Our target is a thioredoxin from a Deltaproteobacteria bacterium: MAAESLLSASDADFDQKVLSENLPVLLDFWGPMCGPCKALEPVLEKLSAEFKGKVKIVKVNVDESPMTAARYMVRALPTLLLVKEGKVVEQFTGRPTPPALEQFLNKHA

The binder we start from is a nanobody of 124 residues: QVQLQQSGGGLVQAGGSLRLSCAASGRPLGVLVDGWFRQAPGKEREFVGGIPYSSGGVTYADSVRGRFTISRDDAKATVYLQMNSLKPEDTAVYYCATLERIYGGGAILLEFIWGQGTQVTVSS

The site is built around a helical stretch of the target carrying P66, M67, A69, A70 and R71. Just before it lie V62 and the acidic D63 and E64, and after it runs a loop from M73 to L77. Target D11, D15 and P32 to C34 complete the surface. At the outset, the nanobody's CDR1 and CDR2 face the helix, CDR3 reaches across both the helix and the loops, and several aromatic framework residues meet target R71 and M73.

Numbering is sequential along each chain, with no antibody scheme applied. Every structure and binding effect we discuss is predicted by computation; none has been measured. Each step edits the binder and is compared with the parent sequence, meaning the best design up to that point.

## Step 1: Position 55

We begin with S55T in CDR2, which is computed to be neutral. Neither serine nor threonine keeps up a contact with the target, so the extra methyl group apparently has nothing to act on. The parent sequence stays as it is.

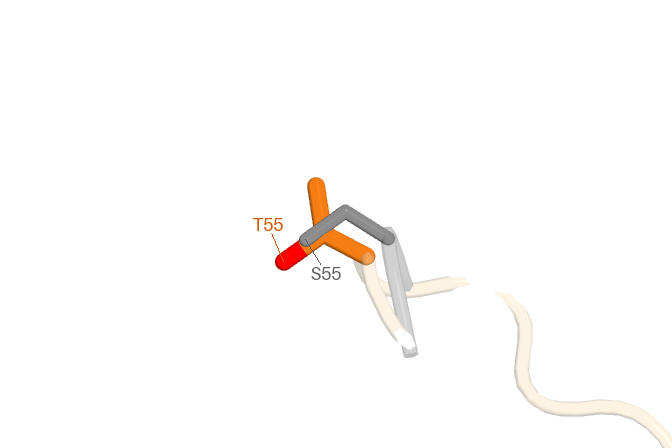
S55T, with no target residue near enough to draw; in the close-ups the old side chain is gray, the new one orange and target residues blue. In every panel, a dashed line is a polar contact in that particular model; the text goes by what most predictions agree on, which may be fewer bonds.

## Step 2: Position 52

P52N, also in CDR2, is computed to be favorable and enters the parent sequence. The proline lies against target M67, whereas the asparagine meets P66, and binder V33 gains a contact with target A70. Releasing proline's constraint on the backbone may let the binder settle more comfortably against the helix.

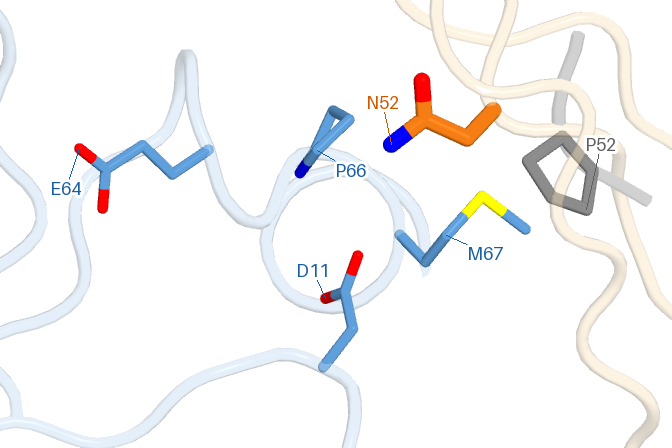
P52N beside target D11, E64, P66 and M67.

## Step 3: Position 50

For G50A, the computed effect is unfavorable, and we keep the glycine. This CDR2 residue only grazes target M67, while alanine presses its methyl group against it. An added contact need not help: the methionine probably needs the space that glycine leaves open.

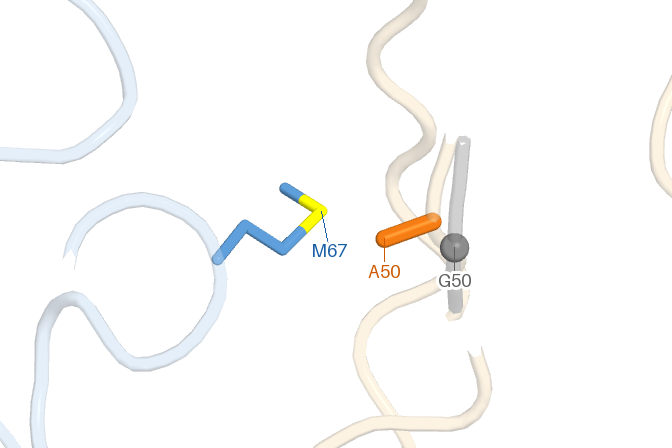
G50A beside target M67.

## Step 4: Position 112

In CDR3, F112T is computed to be unfavorable and is set aside. The phenylalanine ring covers target A70 and M73, and threonine holds on to neither. Framework F37 picks up A70, but that does not appear to replace a broad nonpolar ring over this patch.

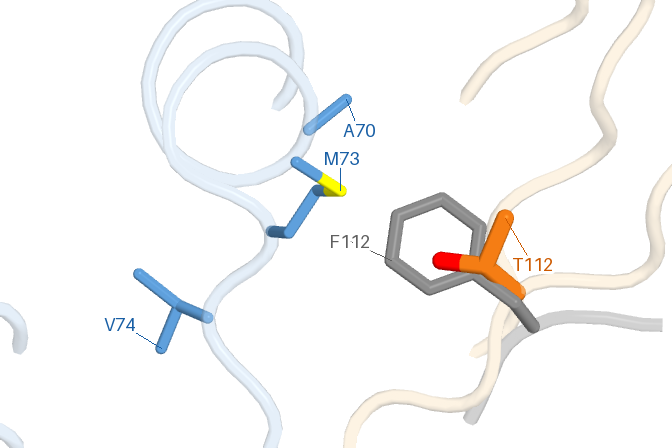
F112T with target A70, M73 and V74.

## Step 5: Position 101

Next comes R101K, which is computed to be favorable, so lysine joins the parent sequence. Both residues form a salt bridge from CDR3 to target D63, as suits a positive side chain facing an acid. The contacts do not explain why lysine is preferred.

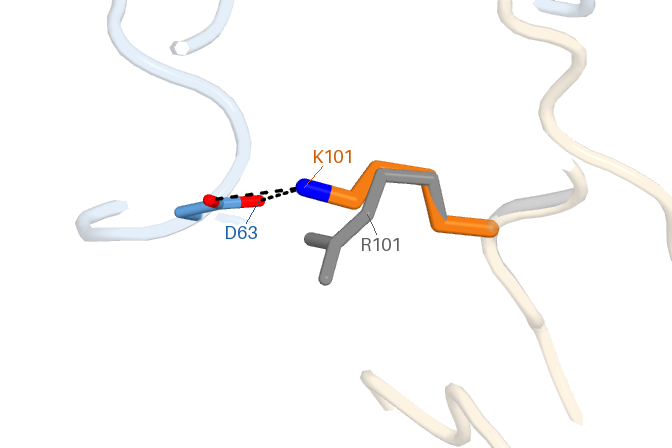
R101K opposite target D63.

## Step 6: Position 110

Shortening a CDR3 leucine with L110V is computed to be unfavorable, and the leucine stays. It nestles among target V62, V74 and R75 while its backbone hydrogen bonds to that of R75. Valine preserves the bond and the R75 contact but loses both target valines. Elsewhere, binder F112 loses target A70 and binder N52 gains target M67. The likely cost is a nonpolar hollow left partly empty.

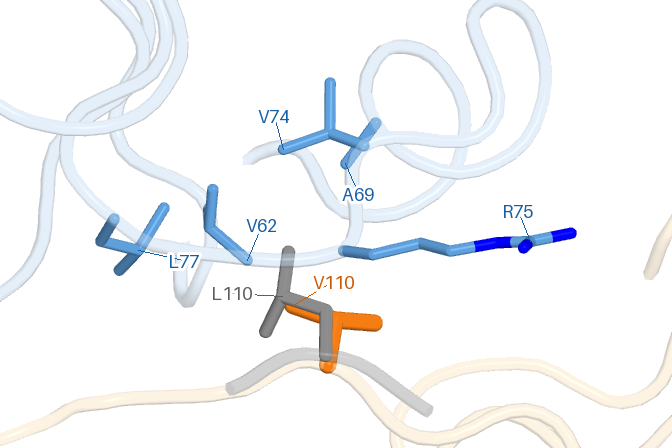
L110V among target V62, A69, V74, R75 and L77.

## Step 7: Position 99

L99K is computed to be strongly unfavorable, and we drop it. The leucine, in CDR3, rests on target A70. With lysine, the binder can no longer be placed reliably on the target, so we have no new contacts to interpret. A plausible cause is the cost of burying a charge against a nonpolar face of the helix.

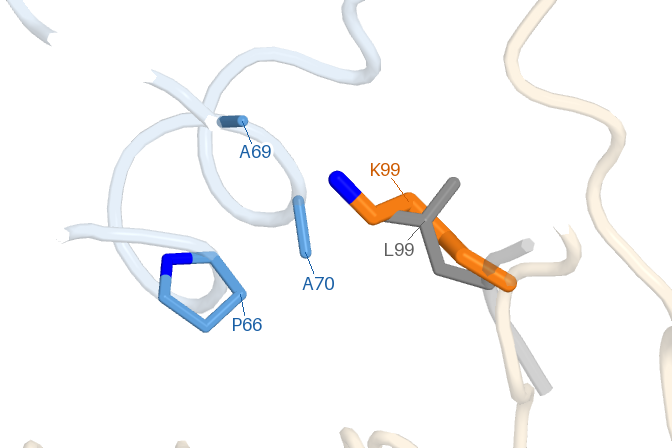
L99K near target P66, A69 and A70.

## Step 8: Positions 50 and 108

Together, G50I/I108Y are computed to be strongly unfavorable, and neither is kept. In CDR2, isoleucine pushes against target M67, A70 and R71, where glycine merely brushed M67. In CDR3, I108 touches target C34 and L77 and shares a backbone hydrogen bond with L77. Tyrosine adds target G31, M33 and V62 and a hydrogen bond to D63, but gives up that backbone bond.

Binder N52 also shifts from target P66 to M67, and binder D62 is no longer close to the like charge of target D15. Crowding at position 50 would agree with step 3, but we cannot divide the blame between the edits.

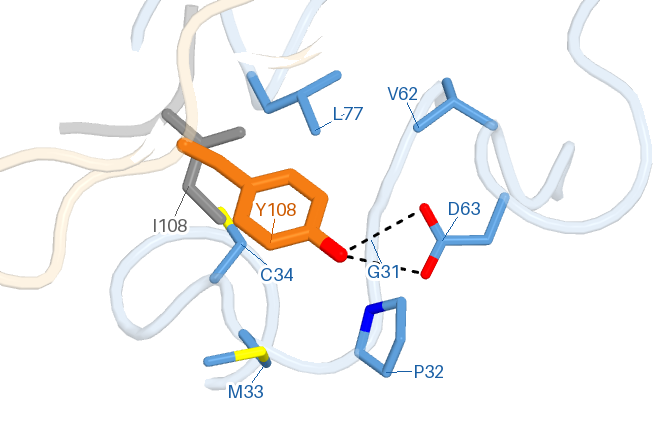
I108Y with target G31, P32, M33, C34, V62, D63 and L77.

## Step 9: Position 57

With G57N, the computed outcome is essentially unchanged, and so is the parent sequence. The CDR2 glycine makes only glancing contact with target M67, and asparagine makes no lasting contact at all. This position seems to sit at the margin of the interface.

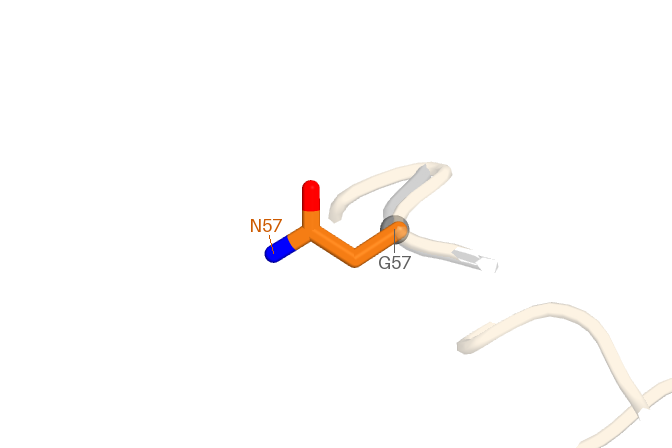
G57N, with no target residue within drawing distance.

## Step 10: Positions 54 and 100

The pair S54R/E100K is computed to be favorable, and both edits go into the parent sequence. In this comparison, neither position 54 in CDR2 nor position 100 in CDR3 holds a consistent target contact, before or after. Both edits make the binder more positive, which may suit a site bearing target D11, D63 and E64. That is an inference, and we cannot credit either edit alone.

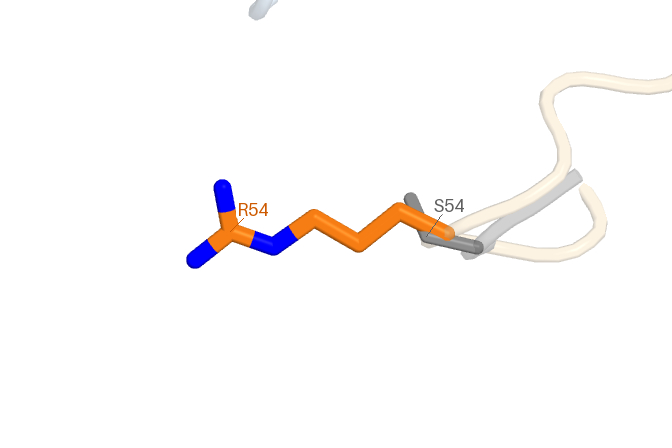
S54R, shown alone because no target residue is close enough.

## Step 11: Position 99

L99Y is computed to be favorable, and we carry it forward. Where leucine meets target A70, tyrosine spans A69 and A70 and hydrogen bonds to the backbone of V74. Binder L110 also gains a contact with target L77. The chemistry seems well matched: a flat, uncharged ring lies over small alanines, and its hydroxyl can find a polar partner.

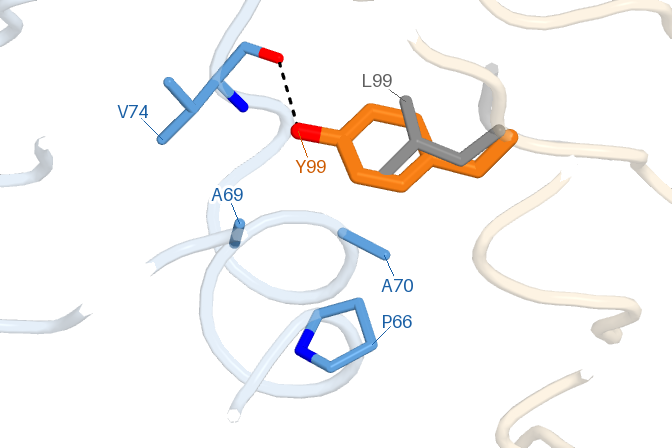
L99Y with target P66, A69, A70 and V74.

## Step 12: Position 108

Trimming isoleucine with I108V is computed to make little difference, so the parent sequence retains I108. Valine keeps the contacts with target C34 and L77, along with the backbone hydrogen bond to L77. The extra carbon of isoleucine appears dispensable here.

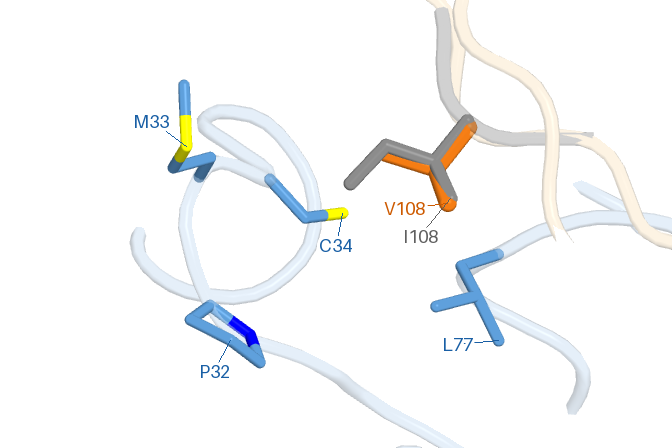
I108V beside target P32, M33, C34 and L77.

## Step 13: Positions 33 and 99

The combination V33I/Y99F is computed to be unfavorable and is not adopted. In CDR1, isoleucine meets target P66 and M67 just as valine does. Phenylalanine still covers target A69 and A70, but it has no hydroxyl to bond with the V74 backbone, and binder N52 loses target P66. The missing hydrogen bond is a reasonable suspect, though the added bulk at position 33 could also be responsible.

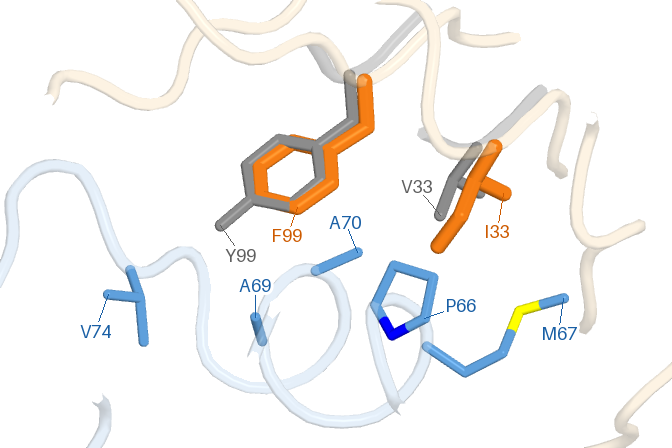
V33I/Y99F with target P66, M67, A69, A70 and V74.

## Step 14: Position 52

N52R is computed to be unfavorable, leaving asparagine in place. Arginine keeps the contact with target P66, adds M67 and hydrogen bonds to the backbone of E64. These richer contacts do not explain the result. Perhaps the long, charged side chain is harder to accommodate beside the helix than a compact amide.

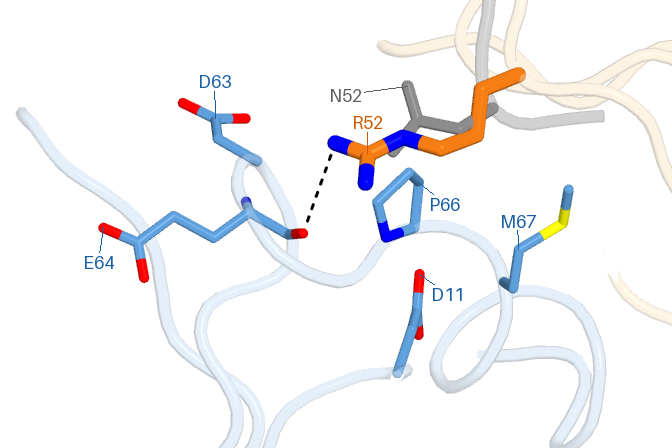
N52R near target D11, D63, E64, P66 and M67.

## Step 15: Position 110

The computed effect of L110A is unfavorable, and we keep leucine. Alanine retains the backbone hydrogen bond with target R75 but loses the side-chain packing against V62, V74, R75 and L77. The losses spread, with binder N52, I108 and F112 parting from target P66, C34 and R75, respectively.

Binder V33 gains target A70, and binder R65 forms a salt bridge with target D15, without making up the difference. As with valine, the backbone bond seems insufficient unless the side chain also fills the hollow.

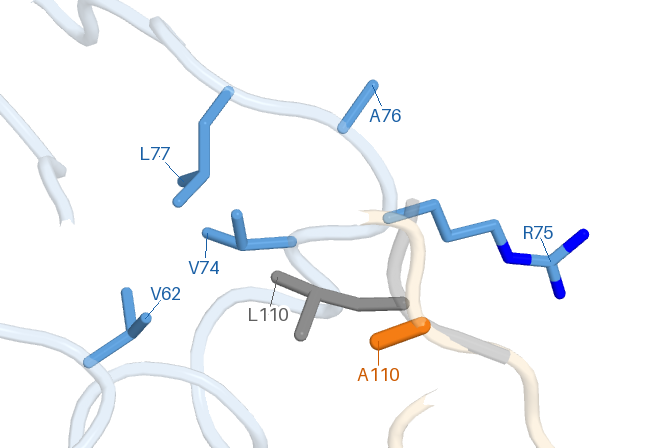
L110A among target V62, V74, R75, A76 and L77.

## Step 16: Position 99

Introducing an acid with Y99D is computed to be unfavorable, so tyrosine remains. Aspartate scarcely reaches target A70, and both the A69 contact and the hydrogen bond to V74 disappear. Binder L110 loses target L77 as well. A short, charged side chain is probably a poor cover for these alanines.

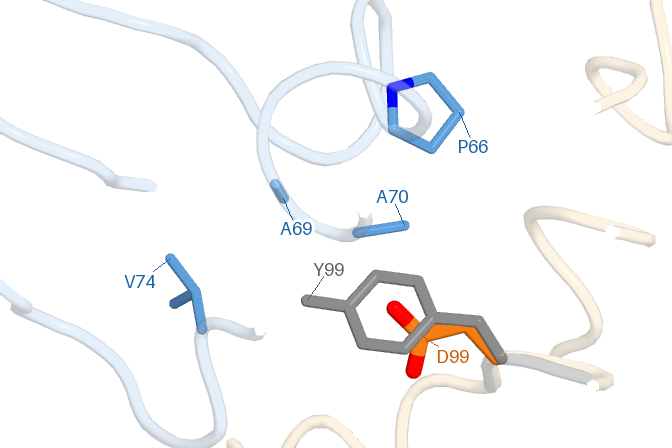
Y99D near target P66, A69, A70 and V74.

## Step 17: Position 32

In CDR1, L32G is computed to be strongly unfavorable and is discarded. Leucine sits against the ring of target P66, and glycine leaves no stable contact in its place. The penalty is large for so local a loss, which suggests either that this packing is important or that glycine also loosens the loop.

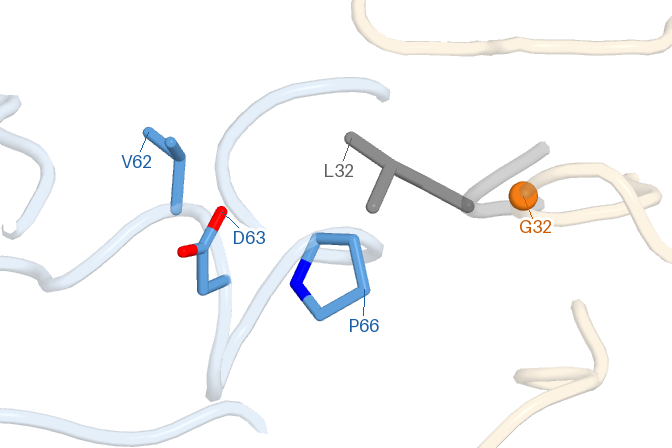
L32G beside target V62, D63 and P66.

## Step 18: Position 99

For Y99E, the computed outcome is strongly unfavorable, and the parent sequence keeps its tyrosine. Glutamate reaches target A70 but loses A69 and the hydrogen bond to V74. Binder L110 loses target L77, while binder V33 gains target A70. Taken with lysine and aspartate, this suggests that position 99 tolerates neither sign of charge.

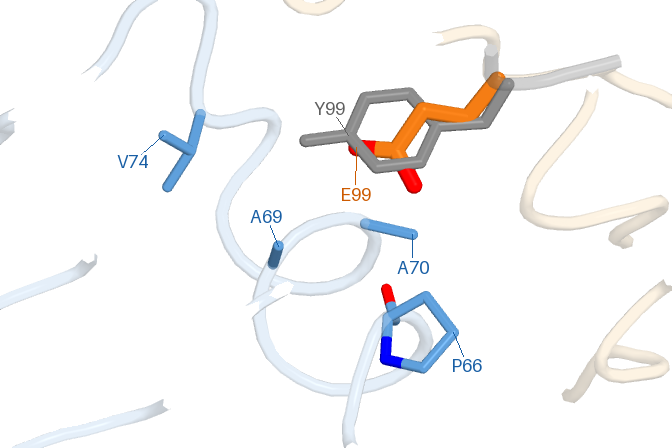
Y99E near target P66, A69, A70 and V74.

## Step 19: Position 108

I108M is computed to be about neutral and is not carried forward. Methionine maintains the contact and backbone hydrogen bond with target L77 but loses C34, and binder F112 loses target R75. Since valine is also tolerated, the backbone pairing may matter more here than the exact shape of the nonpolar side chain.

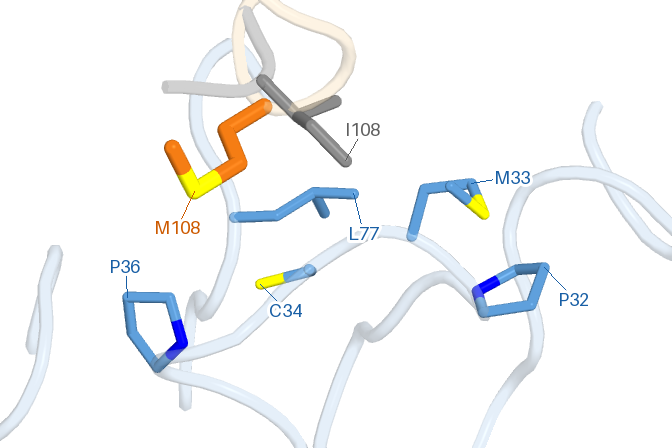
I108M with target P32, M33, C34, P36 and L77.

## What this target wants

The best design overall is the parent sequence reached at step 11: QVQLQQSGGGLVQAGGSLRLSCAASGRPLGVLVDGWFRQAPGKEREFVGGINYRSGGVTYADSVRGRFTISRDDAKATVYLQMNSLKPEDTAVYYCATYKKIYGGGAILLEFIWGQGTQVTVSS

It carries P52N/S54R/L99Y/E100K/R101K and is computed to be far more favorable than the start, with a confidently predicted interface. In this final model, binder R54 forms a salt bridge with target E64, a contact not seen consistently when the edit was introduced.

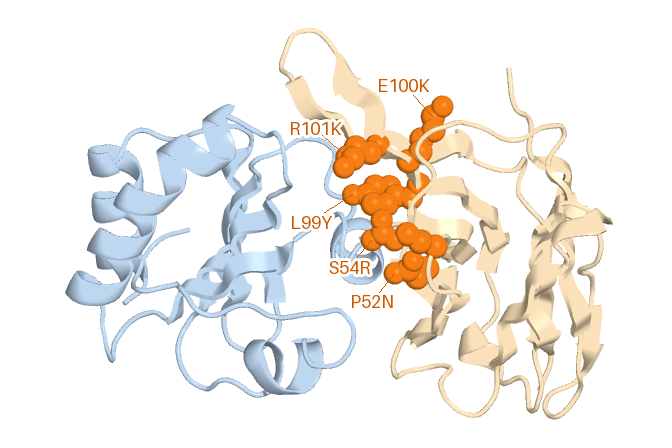
The final complex, with the target pale blue, the binder pale orange and the side chains that differ from the start as orange spheres.

The predictions favor a largely nonpolar interface, with CDR3 carrying much of it. Binder position 99 does best with tyrosine, covering target A69 and A70 and bonding to the V74 backbone. Position 110 wants the reach of leucine among target V62, V74, R75 and L77, and position 112 favors phenylalanine over target A70 and M73. Position 108 accepts isoleucine, valine or methionine, each preserving the backbone bond to target L77.

Along the helix, the models favor binder L32 and the compact N52 against target P66, with G50 leaving room for target M67. Binder V33 and framework F37, F47 and W114 also contribute contacts, though none is tested alone. By the target's acidic residues, the preference is for lysine at binder position 101, facing D63, and for R54 and K100, taken as a pair.

The predictions argue against charge at binder position 99, added bulk at 50, arginine at 52, and cutting back the side chains at 32, 110 or 112. Extra contacts help only when the side chain fits the space and chemistry that the target offers.